Researcher: The target is a DNA-binding protein from Alphaproteobacteria, possibly a single domain of it: MMKLRTAAQYCDLAPANFMREVAAGRLSLPVQLGGDDHWDREALDLDLSRLSGAVDDWRKDQPGLAAA

The starting antibody Fv, numbered sequentially along each chain, is: VH: EVQLVESGGGLVQPGGSLRLSCAASGFTVSDYSMVWVRQAPGKGLEWVAFIDSEDGDQYYADTMKGRFTISRDNSKNTLYLQMNSLRAEDTAVYYCTRLSYTTFTYDVWGQGTLVTVSS VL: DIQMTQSPSSLSASVGDRVTITCSASSSIRVVYWYQQKPGKSPKPWIYRTSNLESGVPSRFSGSGSGTDFTLTISSLQPEDFATYYCQHNDYPISTFGQGTKVEIK

Folding the sequences together gives this model.
């Protein structure tokens, strides 16, 4: 689990650009941990794989689902 | 309790200037990206200006570019909108709001302050 | 910039009706955000990332869609649901709102 700055660094993005990708739905939302927003590493790995085309993004095609 | 309160609205002539204030309580303004959104009477919501929490960069809708300035004073926990060269079409209720990092909605809104630009 | 067009601009419905509001984007996007606004009040966040209800939003509300077409649906309209609903595209830092759909009592 990673806070904003660590999550952005993990994706090699500036924090503002990381937030743009989350707002646009390309990266997963955080979860609450200890009263703060944290990003799950495996969720970001799946997001990055879907963006690169390495993994089929079947979740995007289903109503009401978004990448975790 | 998290709250935003706008003030500084009023009647102003075309070409005039006005500064809106947005006092925050229950959270630190500099920890959140902050936004001004306006609504003309009987009309929809229009994004006006944005200040980024991480780098303090400012962004404006094209129609406000060069006329409006968003800023914050962290010592007063207050957001500002400086409006210059006001036009009749700037008549609206001006809301300040903040970006939620949990849902990426604008989650906290003030009650708004009315700006009327009339000759 | 992405433009958001809502349809219809207004509608009249009775308590108990199923109501569907449409939001169309000028080009393909992944998610939209919805806000509810009652007369004389500030907007409230309502649905985030297309289909997730904000805290306190009744389960009769739902959101769906992808690409250019997104919907907000109220399965059985209640008196407290009469409001204007706005969709939003958030291209951080820039946001674009739809023009709104006013839901009125018939």
């Amino acid at each position: 689990m990673m806070k904003l700055r660590t999550a952005a660094q993990y994706c090699d993005l500036a924090p503002a650009n990381f937030m743009r990708e989350v707002a646009a739905g390309r990266l997963s939302l955080p979860v609450q941990l200890g009263g703060d927003d944290h990003w799950d590493r495996e969720a970001l790995d799946l997001d990055l794989s879907r963006l690169s085309g390495a993994v089929d993004d079947w979740r995007k095609d289903q109503p009401g689902l978004a990448a975790a | 309790e998290v709250q935003l309160v706008e003030s500084g609205g009023g009647l102003v002539q075309p070409g005039g200037s006005l500064r809106l204030s947005c006092a925050a309580s229950g959270f630190t303004v500099s920890d959140y990206s902050m936004v001004w959104v306006r609504q003309a009477p009987g009309k929809g919501l229009e994004w006006v200006a944005f200040i980024d929490s991480e780098d303090g960069d400012q962004y404006y809708a094209d129609t406000m570019k060069g006329r409006f300035t968003i800023s914050r004073d962290n010592s007063k926990n207050t957001l500002y909108l400086q409006m210059n060269s006001l036009r009749a079409e700037d008549t609206a209720v001006y809301y300040c709001t903040r970006l939620s990092y949990t849902t990426f909605t604008y989650d906290v809104w003030g009650q708004g302050t009315l700006v009327t630009v009339s000759s | 910039d992405i433009q958001m067009t809502q349809s219809p601009s207004s509608l009249s419905a009775s308590v108990g009706d199923r109501v569907t509001i449409t939001c169309s984007a000028s080009s393909s996007i992944r998610v939209v955000y919805w806000y509810q606004q009652k007369p004389g009040k500030s907007p409230k966040p309502w649905i985030y990332r297309t289909s997730n209800l904000e805290s306190g939003v009744p389960s009769r509300f739902s959101g769906s869609g992808s690409g250019t077409d997104f919907t907000l649906t109220i399965s059985s309209l209640q008196p407290e649901d009469f409001a204007t609903y706005y969709c939003q595209h958030n291209d951080y830092p820039i946001s674009t709102f739809g023009q709104g759909t006013k839901v009125e009592i018939k």

Modeller: However plausible they seem, all the structures and binding effects here are computed, not measured.

Researcher: In the first trial, how does heavy S33N + D52Y alter the interaction?

Modeller: It is predicted to be greatly diminished. Heavy Ser33 in CDR-H1 has no lasting contact, and heavy Asp52 in CDR-H2 only grazes target Ala16. The variant cannot be placed reliably on the target. Both replacements are larger, so crowding is possible, but neither can be singled out. The starting design remains our template, the best so far.

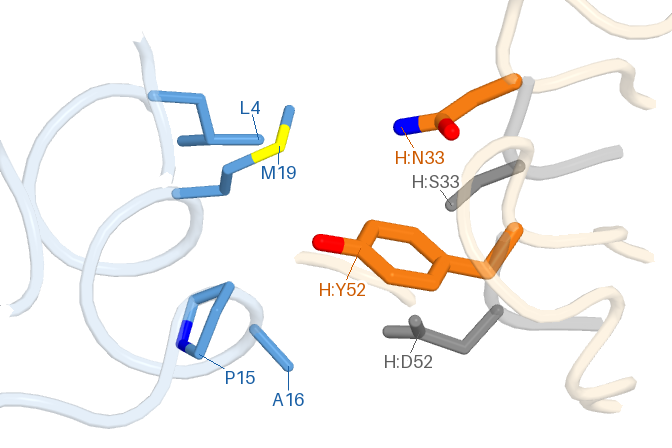
Heavy S33N + D52Y near target Leu4, Pro15, Ala16 and Met19, with old side chains gray, new ones orange and target residues blue. In every panel, a dashed line is a polar contact in that particular model; the text follows the consensus of the predictions, so the two can differ.

Researcher: Does light R30G improve binding?

Modeller: No, the prediction is roughly neutral. Light Arg30 in CDR-L1 lies against target Arg26, while glycine just brushes target Ala24. Contact between positively charged side chains may be worth little. The template stays.

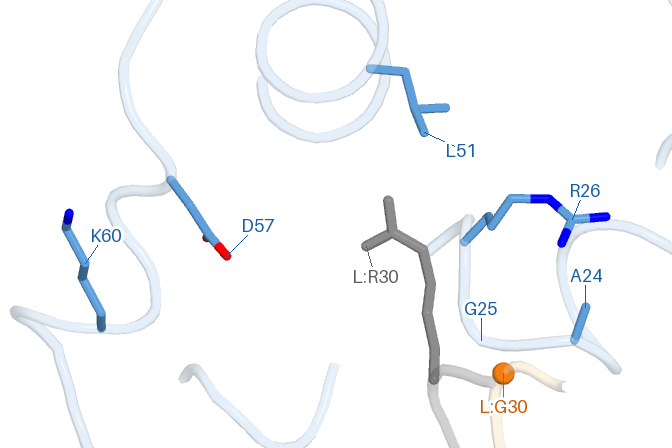
Light R30G near target Ala24, Gly25 and Arg26.

Researcher: Tighter or looser binding after heavy T105P + light V32I?

Modeller: Much looser, by prediction, with no dependable binding position. Neither heavy Thr105 in CDR-H3 nor light Val32 in CDR-L1 holds the target, so contacts don't explain it. Proline restricts the backbone and isoleucine adds bulk, and either might disturb a neighbouring residue that does.

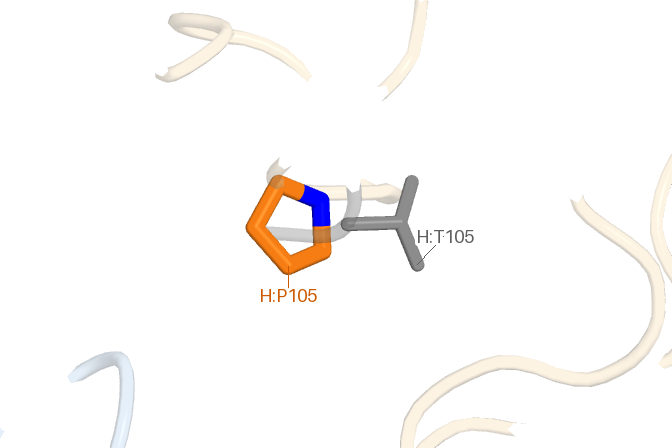
Heavy T105P laid onto the template's pose, with no target residue near enough to draw.

Researcher: Is the heavy E54M + light Y92F variant predicted to bind more strongly?

Modeller: No, it appears to bind more weakly. Heavy Glu54 in CDR-H2 forms a salt bridge with target Arg5, which methionine trades for nonpolar contact with target Leu4 and Pro15. Light Tyr92 in CDR-L3 covers Ala16, Met19 and Arg20 on a target helix. Phenylalanine keeps the Arg20 contact and its backbone hydrogen bond, but leaves the others. Either loss could matter, and added contact between light Tyr33 and target Ala23 doesn't compensate.

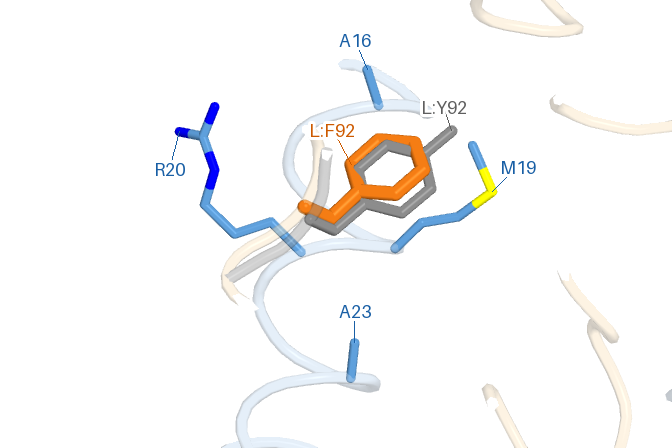
Light Y92F beside target Ala16, Met19, Arg20 and Ala23.

Researcher: Would heavy F104L + light Y92F be a step backward?

Modeller: Yes, modelled binding worsens sharply. Heavy Phe104 in CDR-H3 fills a hydrophobic patch of target Met19, Val22, Ala23 and Leu29, and leucine misses Leu29. Light Phe92 again leaves target Ala16 and Met19, though it reaches Ala23. The binder shifts, parting light Arg49 from target Gly25 and light Asn90 from target Ala23. Y92F is common to this setback and the previous one, but is never tested alone.

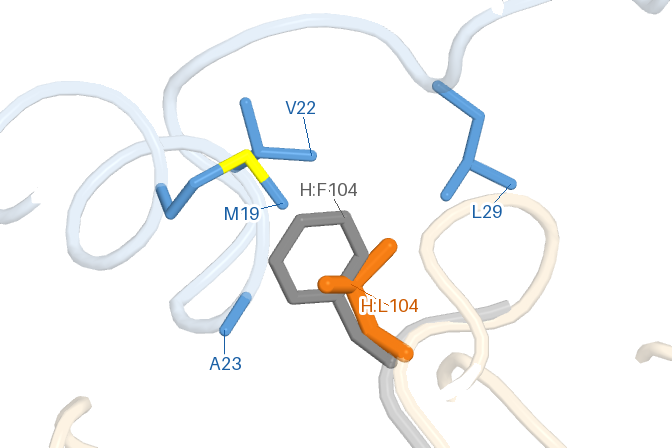
Heavy F104L among target Met19, Val22, Ala23 and Leu29.

Researcher: Is binding preserved, improved or reduced following heavy Y101F + light R49M?

Modeller: Greatly reduced, in the prediction. Light Arg49 in CDR-L2 hydrogen-bonds to the backbone of target Val22 and Leu27 and rests against Gly25 and Leu29. Methionine cannot donate those bonds and lies by target Met19 and Pro30 instead. In CDR-H3, heavy Tyr101 touches target Met19, whereas phenylalanine meets Pro15 and Ala16. I suspect the lost hydrogen bonds, though the pairing leaves that open.

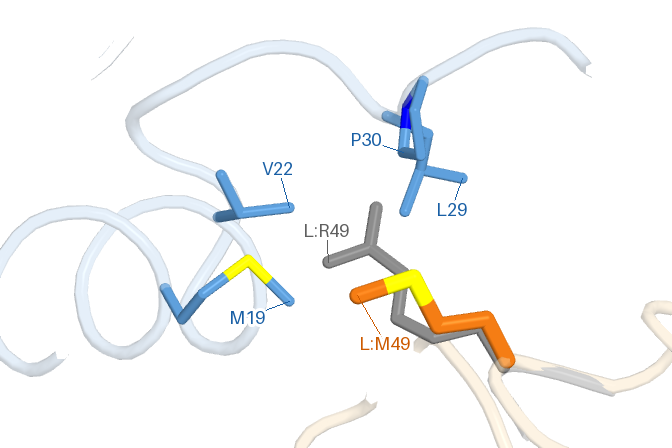
Light R49M with target Met19, Val22, Leu29 and Pro30, the old binder laid onto the new pose.

Researcher: What does heavy D55E + F104M do to the interaction?

Modeller: The computed interaction is enhanced, and this variant becomes the template. Heavy Met104 keeps target Met19, Val22 and Ala23 but gives up Leu29. Leucine had those same partners, so contacts alone don't explain the gain, although flexible methionine may fit better. Position 55 in CDR-H2 makes no persistent contact with either acid here. The credit belongs to the pair.

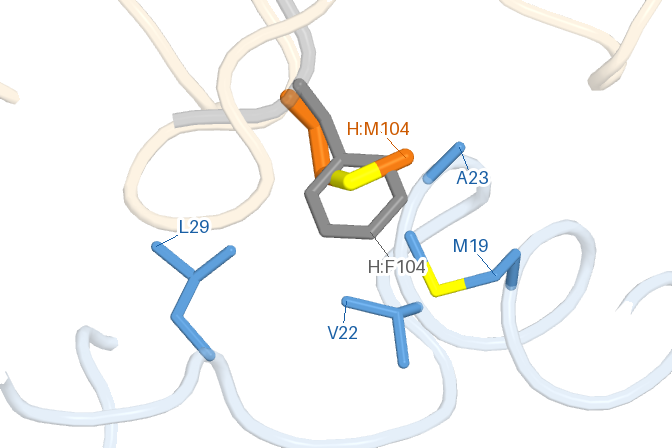
Heavy F104M among target Met19, Val22, Ala23 and Leu29.

Researcher: Does light Y92S improve binding?

Modeller: No, it is predicted to make binding worse. Serine loses the tyrosine's whole hold on target Ala16, Met19 and Arg20, and the binder moves. Heavy Asp52 picks up target Ala16 and a salt bridge to Arg20, which heavy Tyr59 also hydrogen-bonds. Meanwhile heavy Glu54 leaves target Leu4, and heavy Thr102 loses its hydrogen bond to target Gln32. The new contacts apparently cannot replace a broad ring lying on the helix.

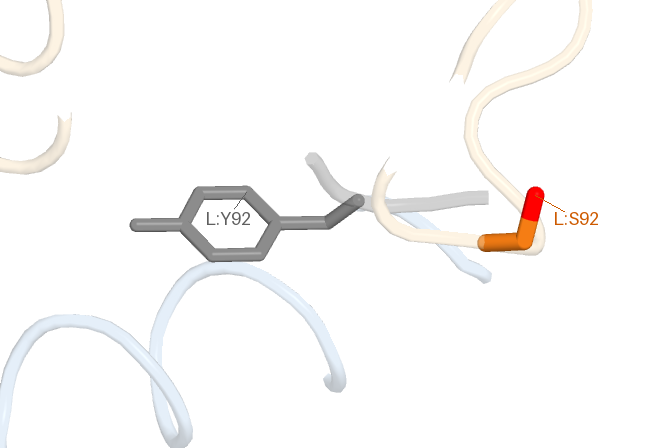
Light Y92S, the old binder laid onto the new pose, with no target residue near enough to draw.

Researcher: Tighter or looser after light Y33M?

Modeller: Looser, the model suggests. Light Tyr33 in CDR-L1 hydrogen-bonds to the backbone of target Ala23. Methionine has no hydroxyl and only skims that residue. Heavy Thr102 also loses its bond to target Gln32, while heavy Met104 gains target Leu29. This site seems to need a hydrogen-bond donor with enough reach.

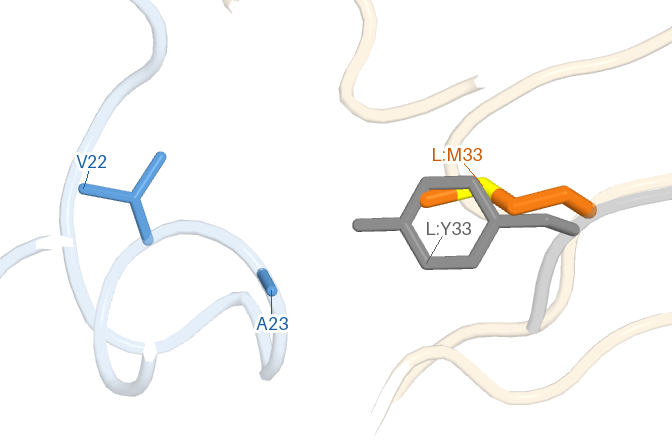
Light Y33M beside target Val22 and Ala23.

Researcher: Is the light R49P variant predicted to bind more strongly?

Modeller: No, more weakly. Proline retains target Leu29 but loses Gly25 and the hydrogen bonds to the Val22 and Leu27 backbone, and heavy Met104 reaching target Leu29 doesn't make up for it. Proline may also strain the binder's loop. Still, as with methionine, the result suggests that arginine's long, bond-donating side chain suits this stretch of exposed backbone.

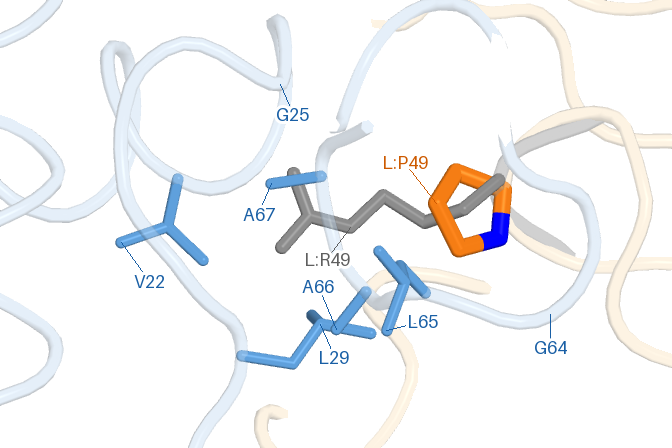
Light R49P near target Val22, Gly25 and Leu29.

Researcher: Would heavy Y101P be a step backward?

Modeller: No, the prediction is more like standing still, and the template is unchanged. Heavy Tyr101 leans on target Met19, while proline makes only glancing contact with target Met19, Leu29, Pro30 and Asp37. The ring seems dispensable in this template, which adds to the suspicion on R49M in the earlier Y101F pairing.

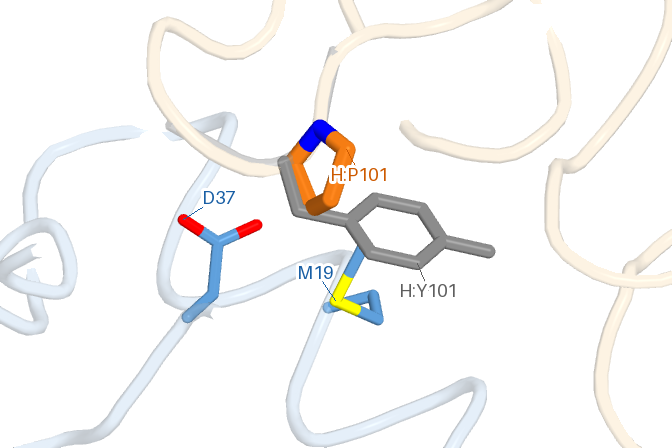
Heavy Y101P near target Met19 and Asp37.

Researcher: Is binding preserved, improved or reduced following light D91Y + Y92A?

Modeller: Predicted binding is heavily reduced. In this template, light Asp91 in CDR-L3 forms a salt bridge with target Arg20. Tyrosine there touches target Arg20 and Ala24 but has no charge. Light Ala92 merely grazes the helix that Tyr92 covered. Light Tyr33 gains contact with target Ala23, and heavy Glu54 leaves target Leu4. Placing the ring one position earlier apparently cannot offset losing both the charge and the original fit.

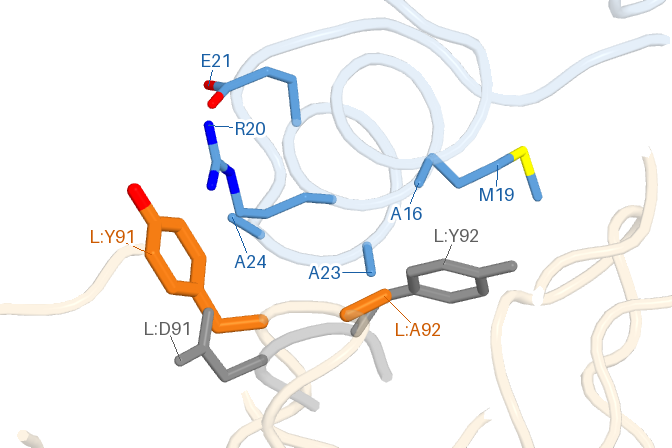
Light D91Y + Y92A along target Ala16, Met19, Arg20, Ala23 and Ala24.

Researcher: How does heavy M104T + light Y48R alter the interaction?

Modeller: It is expected to be severely diminished. Heavy Thr104 touches target Val22, Ala23 and Leu29 but loses Met19. Light Tyr48, a framework residue, sits against target Leu29, which arginine hardly reaches. Both mutations bring more polar side chains to a hydrophobic surface, a likely cost that I cannot divide between them.

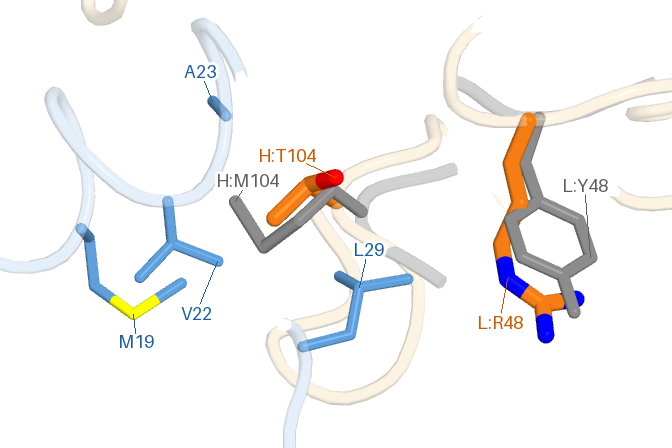
Heavy M104T + light Y48R around target Met19, Val22, Ala23 and Leu29.

Researcher: Does heavy Y32K improve binding?

Modeller: Yes, it is predicted to, and it joins the template. Heavy Tyr32 in CDR-H1 has no consistent contact. Lysine just reaches target Asp37, and heavy Tyr101 now settles against that residue too. A positive charge near the acid may help, although no salt bridge appears.

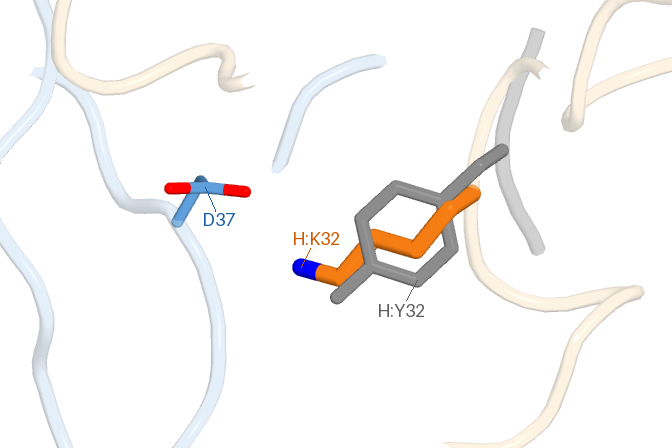
Heavy Y32K near target Asp37.

Researcher: Tighter or looser after heavy S53G + light R30G?

Modeller: Tighter, as modelled, so both mutations enter the template. Light Arg30 places its charge close to target Arg26, and glycine removes that probable repulsion, only brushing target Ala24. Heavy position 53 in CDR-H2 stays clear of the target either way, and heavy Thr102 loses its hydrogen bond to target Asp37. R30G alone was neutral in the starting design, so the gain may depend on added loop flexibility from S53G or on the changed template.

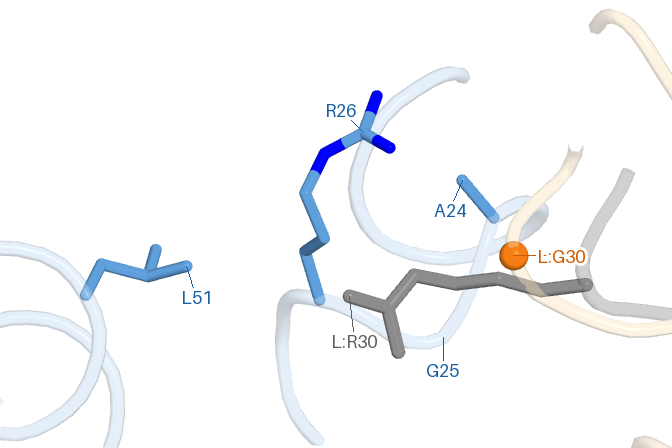
Light R30G beside target Ala24, Gly25 and Arg26.

Researcher: On this template, is the light Y92S variant predicted to bind more strongly?

Modeller: No, it appears to bind far more weakly. Serine has only faint contact with target Met19, Arg20 and Ala23, and the backbone hydrogen bond to Arg20 is gone. Heavy Glu54 gains target Pro15 and a backbone hydrogen bond with Arg5, and heavy Tyr101 reaches target Leu4. Once again, gains elsewhere seem unable to replace the tyrosine.

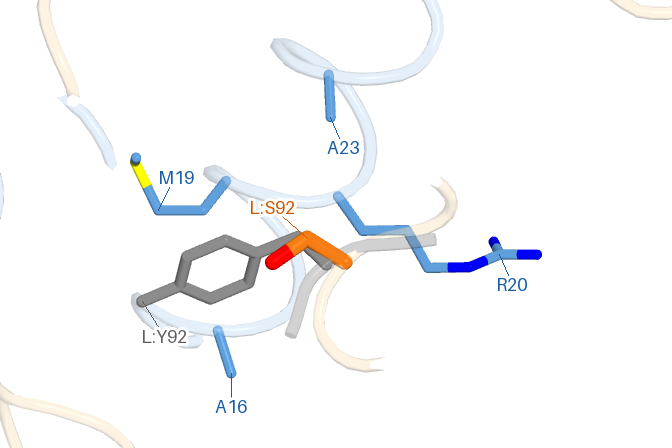
Light Y92S facing target Ala16, Met19, Arg20 and Ala23.

Researcher: Would heavy Y101M + light Y33H be a step backward?

Modeller: Yes, predicted binding worsens. Heavy Met101 keeps target Met19 and Asp37 and adds Trp39. Light His33, shorter than tyrosine, loses the hydrogen bond to target Ala23. Light Val31 also comes off target Ala24 and Gly25, and light Tyr48 off target Leu29. The losses cluster on the light chain, which points to Y33H without proving it.

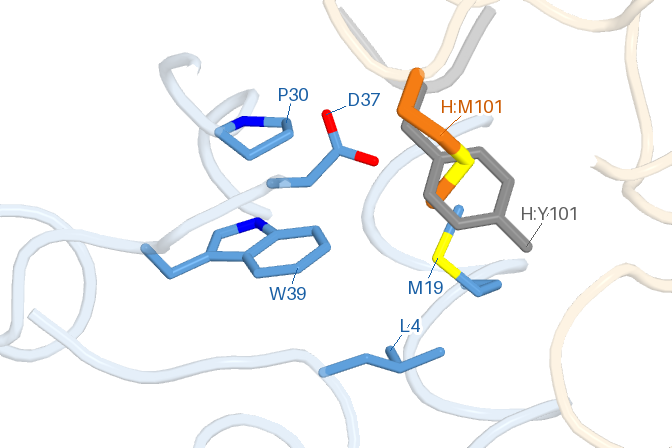
Heavy Y101M near target Met19, Asp37 and Trp39.

Researcher: Which design is best overall?

Modeller: The template carrying heavy Y32K + S53G + D55E + F104M and light R30G: VH: EVQLVESGGGLVQPGGSLRLSCAASGFTVSDKSMVWVRQAPGKGLEWVAFIDGEEGDQYYADTMKGRFTISRDNSKNTLYLQMNSLRAEDTAVYYCTRLSYTTMTYDVWGQGTLVTVSS VL: DIQMTQSPSSLSASVGDRVTITCSASSSIGVVYWYQQKPGKSPKPWIYRTSNLESGVPSRFSGSGSGTDFTLTISSLQPEDFATYYCQHNDYPISTFGQGTKVEIK

It is predicted to bind far better than the start, with a confidently modelled interface. Here heavy Glu55 forms the salt bridge with target Arg5, while heavy Glu54 lies against target Leu4.

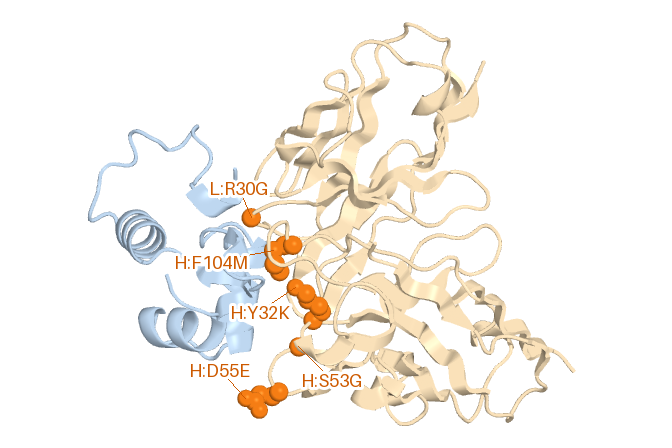
The whole final complex, with the target pale blue, the binder pale orange and side chains that differ from the start as orange spheres.

Researcher: What does this target want from a binder?

Modeller: The predictions favor close coverage of the target helix from Ala16 to Ala24 and the loop after it. That means tyrosine at light 92 across target Ala16, Met19 and Arg20, a sizeable hydrophobic residue such as methionine at heavy 104, and light Tyr48 against target Leu29. Light Tyr33 and Arg49 supply long hydrogen-bond donors to the target backbone at Ala23, Val22 and Leu27.

Around that core, they favor acids at light 91 and heavy 54 or 55, facing target Arg20 and Arg5, and lysine at heavy 32 near target Asp37. Heavy 101 tolerates change, and light 30 needs no arginine beside target Arg26. They argue against shrinking light 92 or removing the donors at light 33 and 49. On the less certain evidence of paired mutations, they also disfavor polar residues on the hydrophobic patch, and extra bulk or backbone restraint next to the contacting residues.